The binder covers a largely helical surface of a PilT protein domain protein from Cyanophyceae, where exposed aliphatic and aromatic side chains lie among polar and acidic ones. Every structure and outcome described here is computed, and none rests on a binding measurement.

Target sequence, possibly a single domain of the protein: MYLLDTNHCSCLIFGEPTIINKIQEIGAENVAISSITEGELLYMAENSRYIADNLAIIEDFLNDISIYYVDSGTSHIYAKLKAKIMDCFAPKERNKRRKTRVHQLGINENDLWIASTAIQNNLIVVSADKDFQRIKQAWDFPLETWFDLLEN

Starting binder, an 85-residue minibinder: MYKLLLHALYYIYIALEQIIVDSPDDPEIREVAKELLEEVRDLLEEAKKKGDSEEVEEKIKELLAKANEKLRELGGFDFLAFDFR

Predicted structure:
Amino acid sequence: MYLLDTNHCSCLIFGEPTIINKIQEIGAENVAISSITEGELLYMAENSRYIADNLAIIEDFLNDISIYYVDSGTSHIYAKLKAKIMDCFAPKERNKRRKTRVHQLGINENDLWIASTAIQNNLIVVSADKDFQRIKQAWDFPLETWFDLLEN
Amino acid sequence: MYKLLLHALYYIYIALEQIIVDSPDDPEIREVAKELLEEVRDLLEEAKKKGDSEEVEEKIKELLAKANEKLRELGGFDFLAFDFR
């Protein structure tokens, strides 16, 4: 099961041929998003010039794709993952570590929740975002990008 | 898979309508968008009539490829810009 980031989802929604062909190869039943990505897609529509048209498109897409939601299990993994990230990248001194935010380590909170969803459900993250490579150093999860296929 | 192909084709239809509305002073852009819109509309009607088949799916994939290339050449439209992180 593949967990797509927002950028791969937008290529799919736009019908980009390389992404379409990849999904046809793996089977559309093996593609999902997190509820964090759902929120990001909806925000893109809400923040667009053509709100009503884009909401209609995004909502139709969301009805046809599997969505993994945040629950208590996700939160337990998120807490462990964040602690492991602090062990890997935050200052060693306790007072400095206590004041460190993941944003200051170059890691987006949404990406932590997406990675936590993938770890919880044994999913493969599909993203070219460098944040996931940093998160993967703290807790290994399957990670790939389909944008390398566009270079053909 | 057929549903995802139809969804993508319908999205392209909506995007082309928006380009036609938003390009009042560029008749070349508007004419290219109108021609592509006619192709998209005709294929959506064919798909509705025939339903899912290998022939229809291949036609949709070919038109999506053509549309993605043409829309990129028109300078893109930003209502699905995905640069947030």
């Amino acid at each position: 099961m593949y967990l797509l980031d927002t950028n791969h989802c937008s290529c799919l929604i736009f019908g980009e041929p390389t992404i379409i062909n990849k999904i046809q190869e793996i089977g559309a039943e093996n593609v999902a998003i997190s509820s964090i990505t759902e929120g990001e897609l909806l925000y893109m529509a809400e923040n667009s010039r053509y709100i009503a048209d884009n909401l209609a498109i995004i909502e139709d897409f969301l009805n046809d794709i599997s969505i993994y939601y945040v629950d208590s299990g996700t939160s337990h993994i998120y807490a462990k993952l964040k602690a492991k990230i602090m062990d890997c990248f935050a200052p060693k001194e306790r007072n400095k570590r206590r004041k460190t935010r993941v944003h200051q380590l170059g890691i987006n909170e949404n990406d932590l929740w997406i990675a936590s969803t993938a770890i919880q459900n044994n999913l493969i993250v599909v993203s070219a975002d460098k944040d996931f490579q940093r998160i993967k150093q703290a807790w290994d999860f399957p990670l790939e990008t389909w944008f390398d296929l566009l270079e053909n | 898979m057929y549903k995802l192909l139809l969804h993508a084709l319908y999205y392209i239809y909506i995007a082309l309508e928006q380009i036609i509305v938003d390009s009042p002073d560029d008749p070349e852009i508007r004419e290219v968008a109108k021609e592509l819109l006619e192709e998209v509309r005709d294929l959506l009607e064919e798909a509705k009539k025939k339903g899912d088949s290998e022939e229809v799916e291949e036609k949709i994939k070919e038109l999506l490829a053509k549309a993605n290339e043409k829309l990129r050449e028109l300078g893109g439209f930003d209502f699905l810009a995905f640069d947030f992180r």

The binder's first helix lies along target residues Ile13, Phe14, Ile20, Tyr50 and Ile57, its third helix meets Gly15, Pro17 and Gln24, and its C-terminal tail reaches Met44. Each variant is made from the template, the best design so far, and compared with it.

All told, the variant combining L4F and F82I is predicted to bind the target more strongly. In the first helix, binder Leu4 only grazes target Ile23 and Ala28, whereas Phe4 rests against Leu12, Ala28, Phe61, Asp64 and Ile65. In the tail, Ile82 gives up the contact of Phe82 with target Met44. The ring filling a mostly hydrophobic site is the likelier source of the gain, although the replacements are not separated here. Both enter the template.

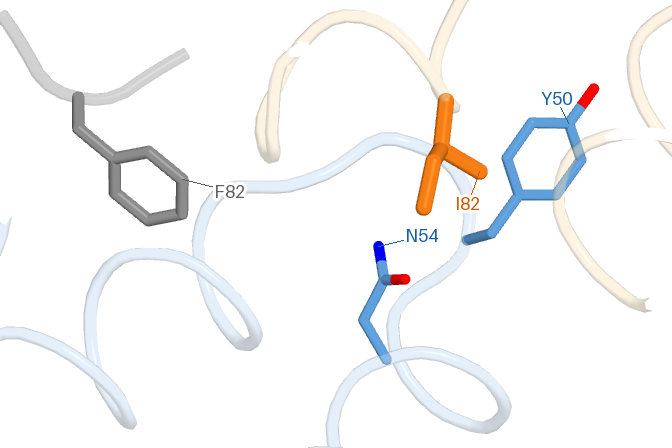
F82I near target Tyr50 and Asn54, with the old binder laid onto the new pose, the old side chain in gray, the new in orange and target residues in blue. The close-ups each come from a single predicted structure, whose polar contacts are dashed; only those that persist from model to model count as bonds in the text.

For the Y11F variant, the interface with the target is predicted to bind better. Either ring, in the binder's first helix, packs against target Ile13, Phe14 and Ile57. Since these partners are nonpolar and the tyrosine makes no evident hydrogen bond to the target, removing its hydroxyl probably saves the cost of burying a polar group. Phe11 is carried forward.

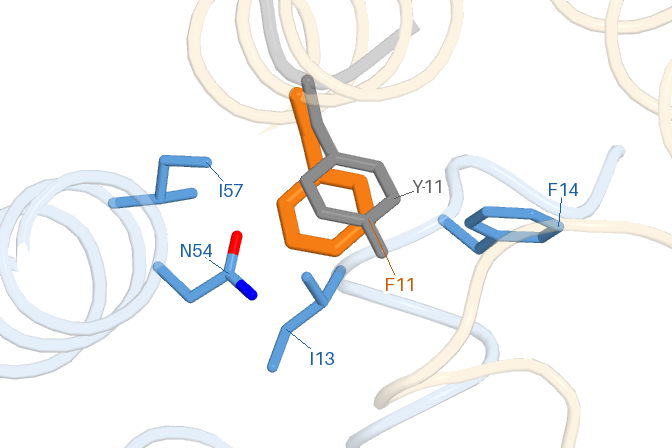
Y11F with target Ile13, Phe14, Asn54 and Ile57.

Model output for F84V indicates essentially unaltered binding to the target. In the template, Phe84 of the binder's tail lies against target Asn7, while Val84 finds no lasting partner. Binder Ile12 also loses touch with target Phe14. Neither contact appears to contribute much, and the template keeps Phe84.

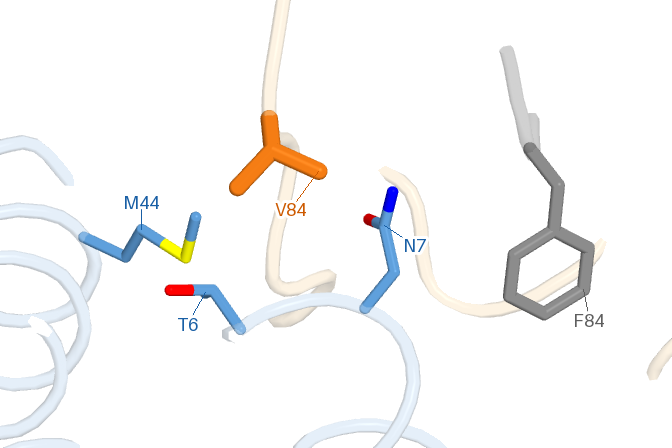
F84V with target Thr6, Asn7 and Met44, the old binder laid onto the new pose.

The Q18F variant is expected to bind the target more weakly. Gln18, in the binder's first helix, leans on target Tyr50 and hydrogen-bonds to Asn54. Phe18 contacts Tyr50 and Asp53, but cannot form that bond, and a nonpolar ring is probably a poor neighbor for a carboxylate. Binder Ile12, Phe79 and Leu80 also part from target Phe14, Ile58 and Met44, respectively. Gln18 stays.

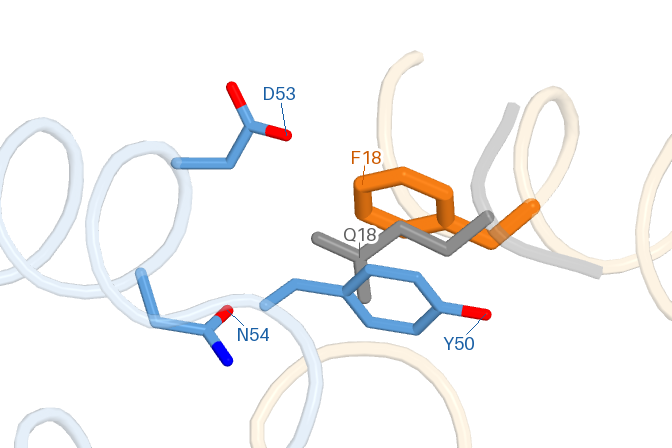
Q18F with target Tyr50, Asp53 and Asn54.

With V21H, the modelled interface binds about as well as before. Binder Val21, near the end of the first helix, just brushes target Tyr50, and His21 forms a hydrogen bond to it, while binder Ile12 loses target Phe14. A bond at the rim of an interface competes with water, which may explain why it brings no net benefit. The template is unchanged.

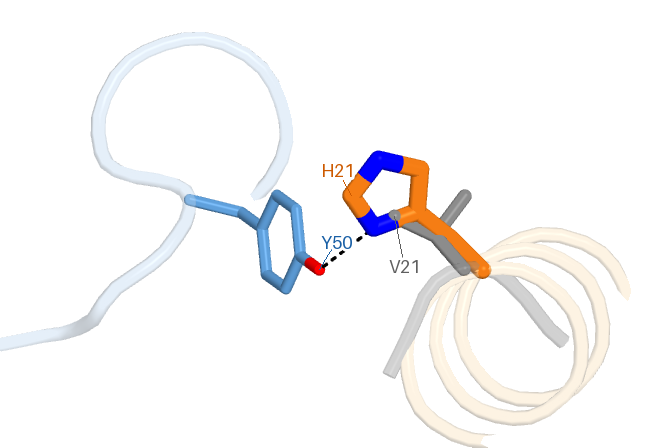
V21H with target Tyr50.

The prediction for S23N is little change in binding to the target. The position lies in the loop after the binder's first helix, where neither serine nor asparagine holds a contact with the target. An exchange of small polar side chains plausibly matters little there, and Ser23 is retained.

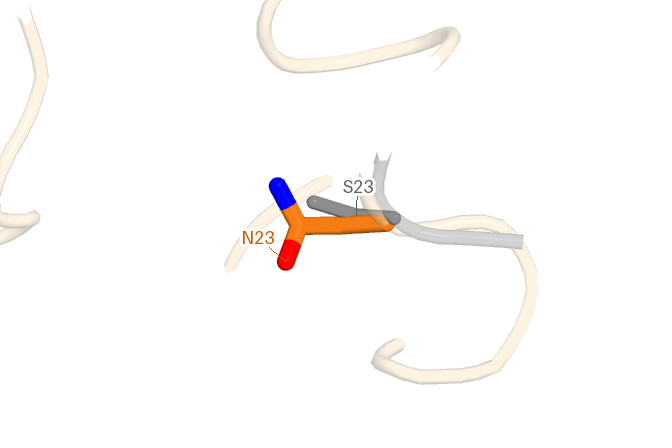
S23N, with no target residue close enough to be drawn.

Taken together, L16F and Q18F give a variant predicted to bind far more weakly. Phe18 again trades the hydrogen bond to target Asn54 for contact with Asp53. Binder position 16, also in the first helix, has no stable target contact as either leucine or phenylalanine. The loss exceeds that of Q18F alone, which implicates Phe16 in this combination. The contacts do not say why, though the ring might crowd the binder's own helices. Neither replacement is kept.

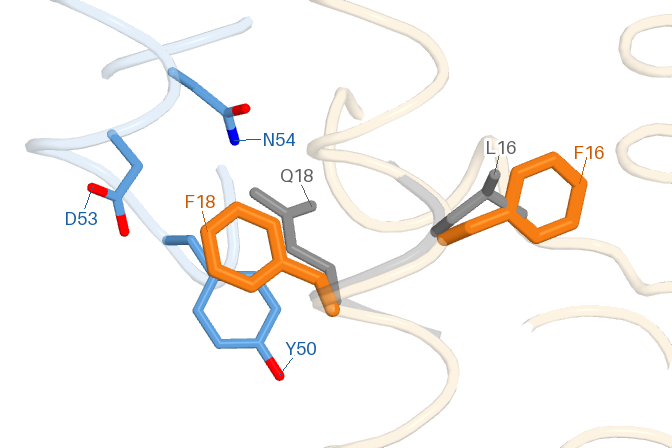
Q18F and L16F, with target Tyr50, Asp53 and Asn54.

For the A8V variant, the interface is computed to bind worse. Ala8, in the binder's first helix, sits just at the edge of contact with target Leu12, Ile13, Phe14 and Gly15. Val8 presses on Leu12 and Ile13, and the binder shifts. New contacts form elsewhere, but binder Phe4 leaves target Phe61 and Ile65, and Met1 leaves target Ile20. The branched side chain seems too large for so close an approach, and Ala8 remains.

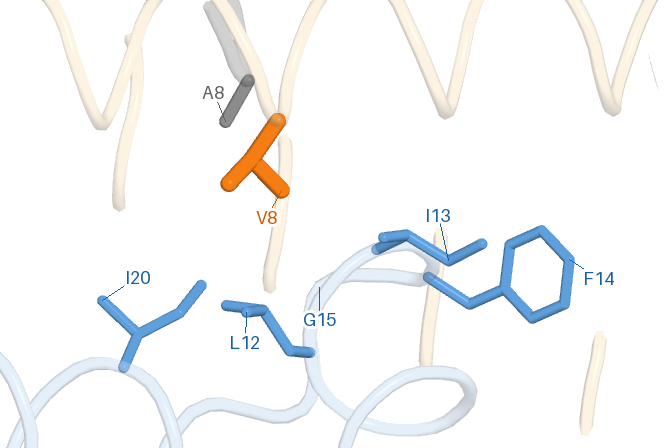
A8V with target Leu12, Ile13, Phe14, Gly15 and Ile20.

Model output for L71E points to impaired binding to the target. Neither side chain at this position of the binder's third helix contacts the target consistently, so any explanation is tentative. A charge may be unwelcome near target Phe14, or the leucine may support the neighboring tail: binder Phe79 and Leu80 lose target Ile58 and Met44, although Phe84 picks up Met44. The template keeps Leu71.

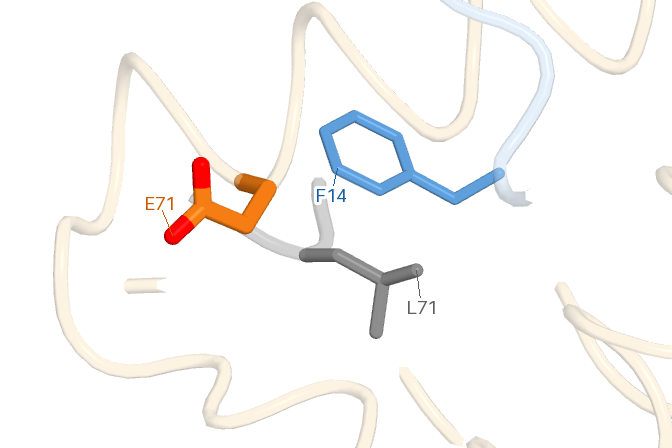
L71E with target Phe14.

Overall, the variant carrying Q18F and D52A is predicted to bind more weakly. Binder position 52 lies in a loop and stays clear of the target before and after replacement. Phe18 once more sits against target Tyr50 and Asp53 without the bond to Asn54. The result resembles that of Q18F alone, suggesting that Ala52 does little to compensate, and neither is adopted.

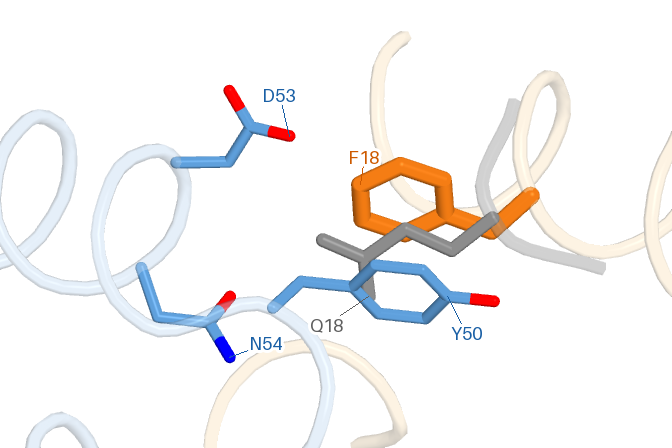
Q18F with target Tyr50, Asp53 and Asn54.

For F4I, the modelled interface binds worse. Binder Phe4 spans target Leu12, Ala28, Phe61, Asp64 and Ile65, of which Ile4 reaches only Leu12. Binder Phe79 also loses target Ile58. Together with the scant contact made by the original leucine, this suggests that hydrophobicity alone is insufficient and that the site needs the reach and flat face of a ring. Phe4 is retained.

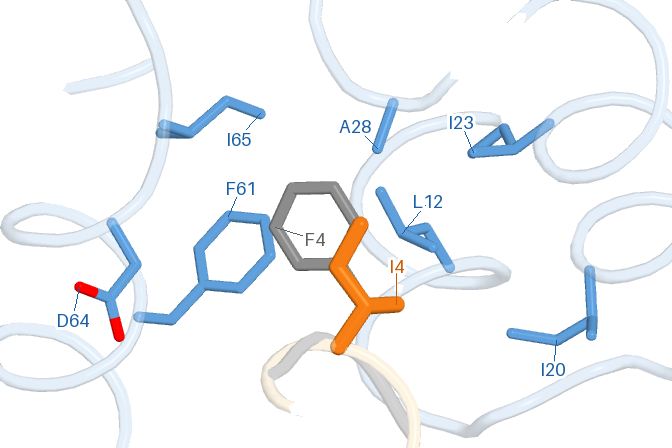
F4I with target Leu12, Ile20, Ile23, Ala28, Phe61, Asp64 and Ile65.

The calculation for E57D leaves binding to the target about the same. Glu57, in the binder's third helix, makes only glancing contact with target Gln24, and the shorter aspartate loses it. Elsewhere, binder Met1 gains target Ala28 and binder Arg72 forms a salt bridge with target Glu16, without evident benefit. The position appears peripheral, and Glu57 stays.

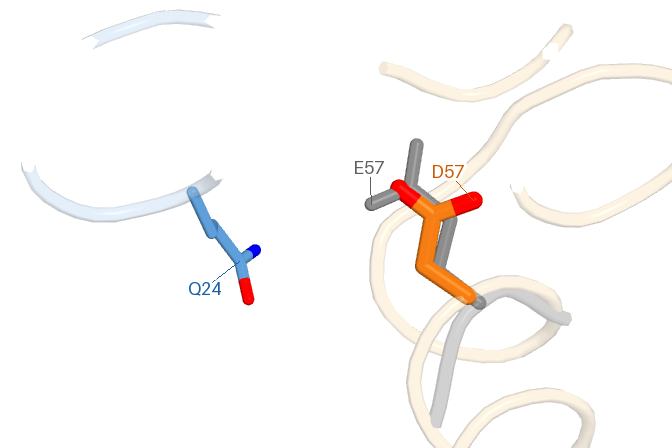
E57D with target Gln24.

All told, the Y10N and N68I variant is expected to bind much as the template does. In the binder's first helix, Tyr10 has no firm target contact, and Asn10 only skims target Ile57. In the third, Asn68 hydrogen-bonds to the backbone of target Phe14 and Gly15 and touches Pro17, whereas Ile68 simply packs against Phe14 and Gly15. Nonpolar contact may offset the lost bonds, helped by tail residues Leu80 and Ile82 settling on target Ser10, but the individual effects are unresolved. Neither replacement is carried forward.

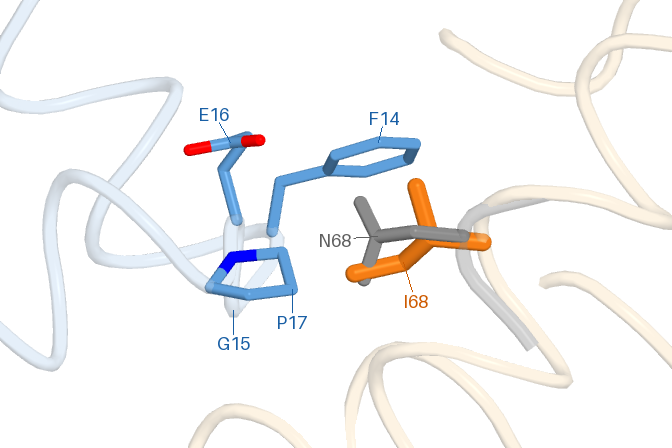
N68I with target Phe14, Gly15, Glu16 and Pro17.

For the I14N variant, the interface is predicted to bind better. Ile14, in the binder's first helix, packs against target Ile57. Asn14 preserves that contact and adds a hydrogen bond to target Asn54, already the partner of binder Gln18. An amide probably suits this boundary between nonpolar and polar surface better than a hydrocarbon does. Binder Met1 and Asn68 also gain contact with target Ala28 and Phe14, respectively, and Leu80 moves from target Met44 to Ser10. Asn14 joins the template.

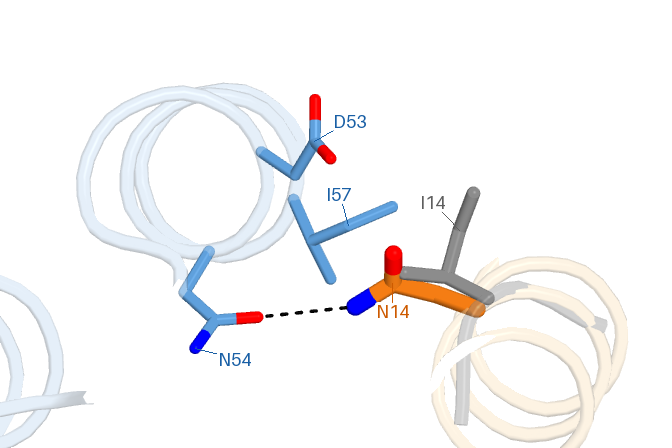
I14N with target Asp53, Asn54 and Ile57.

Model output for Q18F on this updated template shows impaired binding to the target. The ring again lies against target Tyr50 and Asp53 and forfeits the bond to Asn54, and binder Asp22 no longer packs against Tyr50. Having Asn14 nearby apparently does not make the amide of Gln18 dispensable, and the glutamine is kept.

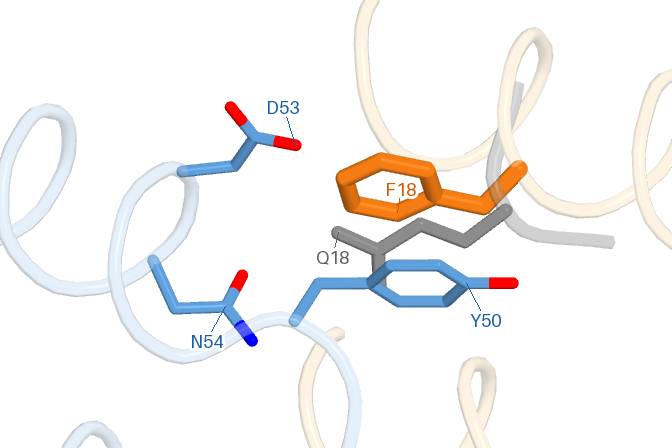
Q18F with target Tyr50, Asp53 and Asn54.

The F11V variant is predicted to bind the target more weakly. Binder Val11 touches target Ile13, Phe14 and Ile57, just as Phe11 does, but presumably fills less of the space between them. The effect seems to spread, since binder Asn14 loses its bond to target Asn54, Phe4 loses target Ile65 and Asn68 no longer packs on target Phe14. Phe11 remains.

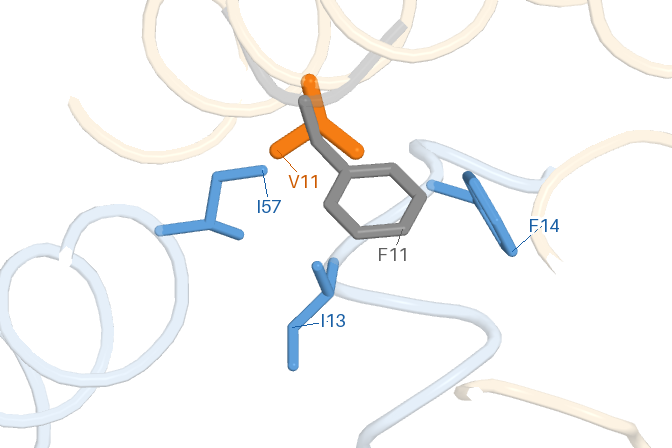
F11V with target Ile13, Phe14 and Ile57.

The best design overall carries L4F, Y11F, I14N and F82I. It is predicted to bind far better than the starting design, and its interface is modelled with confidence.

Final binder: MYKFLLHALYFIYNALEQIIVDSPDDPEIREVAKELLEEVRDLLEEAKKKGDSEEVEEKIKELLAKANEKLRELGGFDFLAIDFR

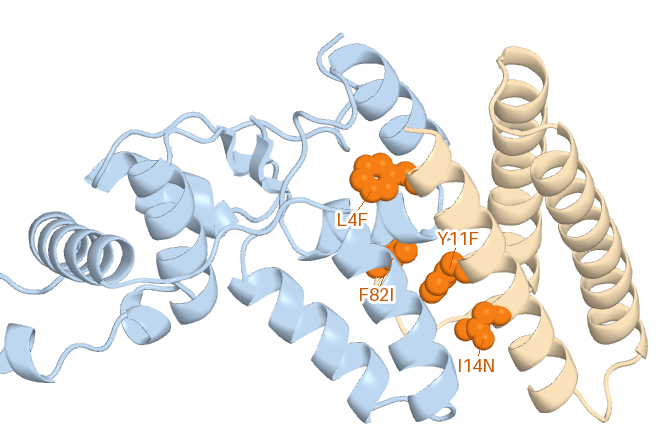
The final complex, with the target in pale blue, the binder in pale orange and side chains that differ from the start as orange spheres.

The predictions favor a binder whose first helix matches the target's change from nonpolar to polar surface. Position 4 calls for a large ring that reaches target Leu12, Ala28, Phe61 and Ile65. Position 11 does best with phenylalanine, bulky and free of a hydroxyl, against target Ile13, Phe14 and Ile57. Between them, position 8 favors the small alanine. Farther along, amides at positions 14 and 18 hydrogen-bond to target Asn54.

Around this core, the final model has binder Lys3 and His7 engaging target Asp64, Asp22 engaging Arg49 and Tyr50, Asn68 bonding to the backbone of Phe14 and Gly15, and Phe79 lying by Met44 and Ile58, though no variant isolates their contributions. The replacements tried at binder positions 21, 23, 57 and 84 make little predicted difference.

The models argue against smaller aliphatic side chains at binder positions 4 and 11, added bulk at 8, phenylalanine at 18 (especially with another at 16) and glutamate at 71. On this surface, a new contact is most promising when it suits the local chemistry and leaves the aromatic anchors and the bonds to target Asn54 in place.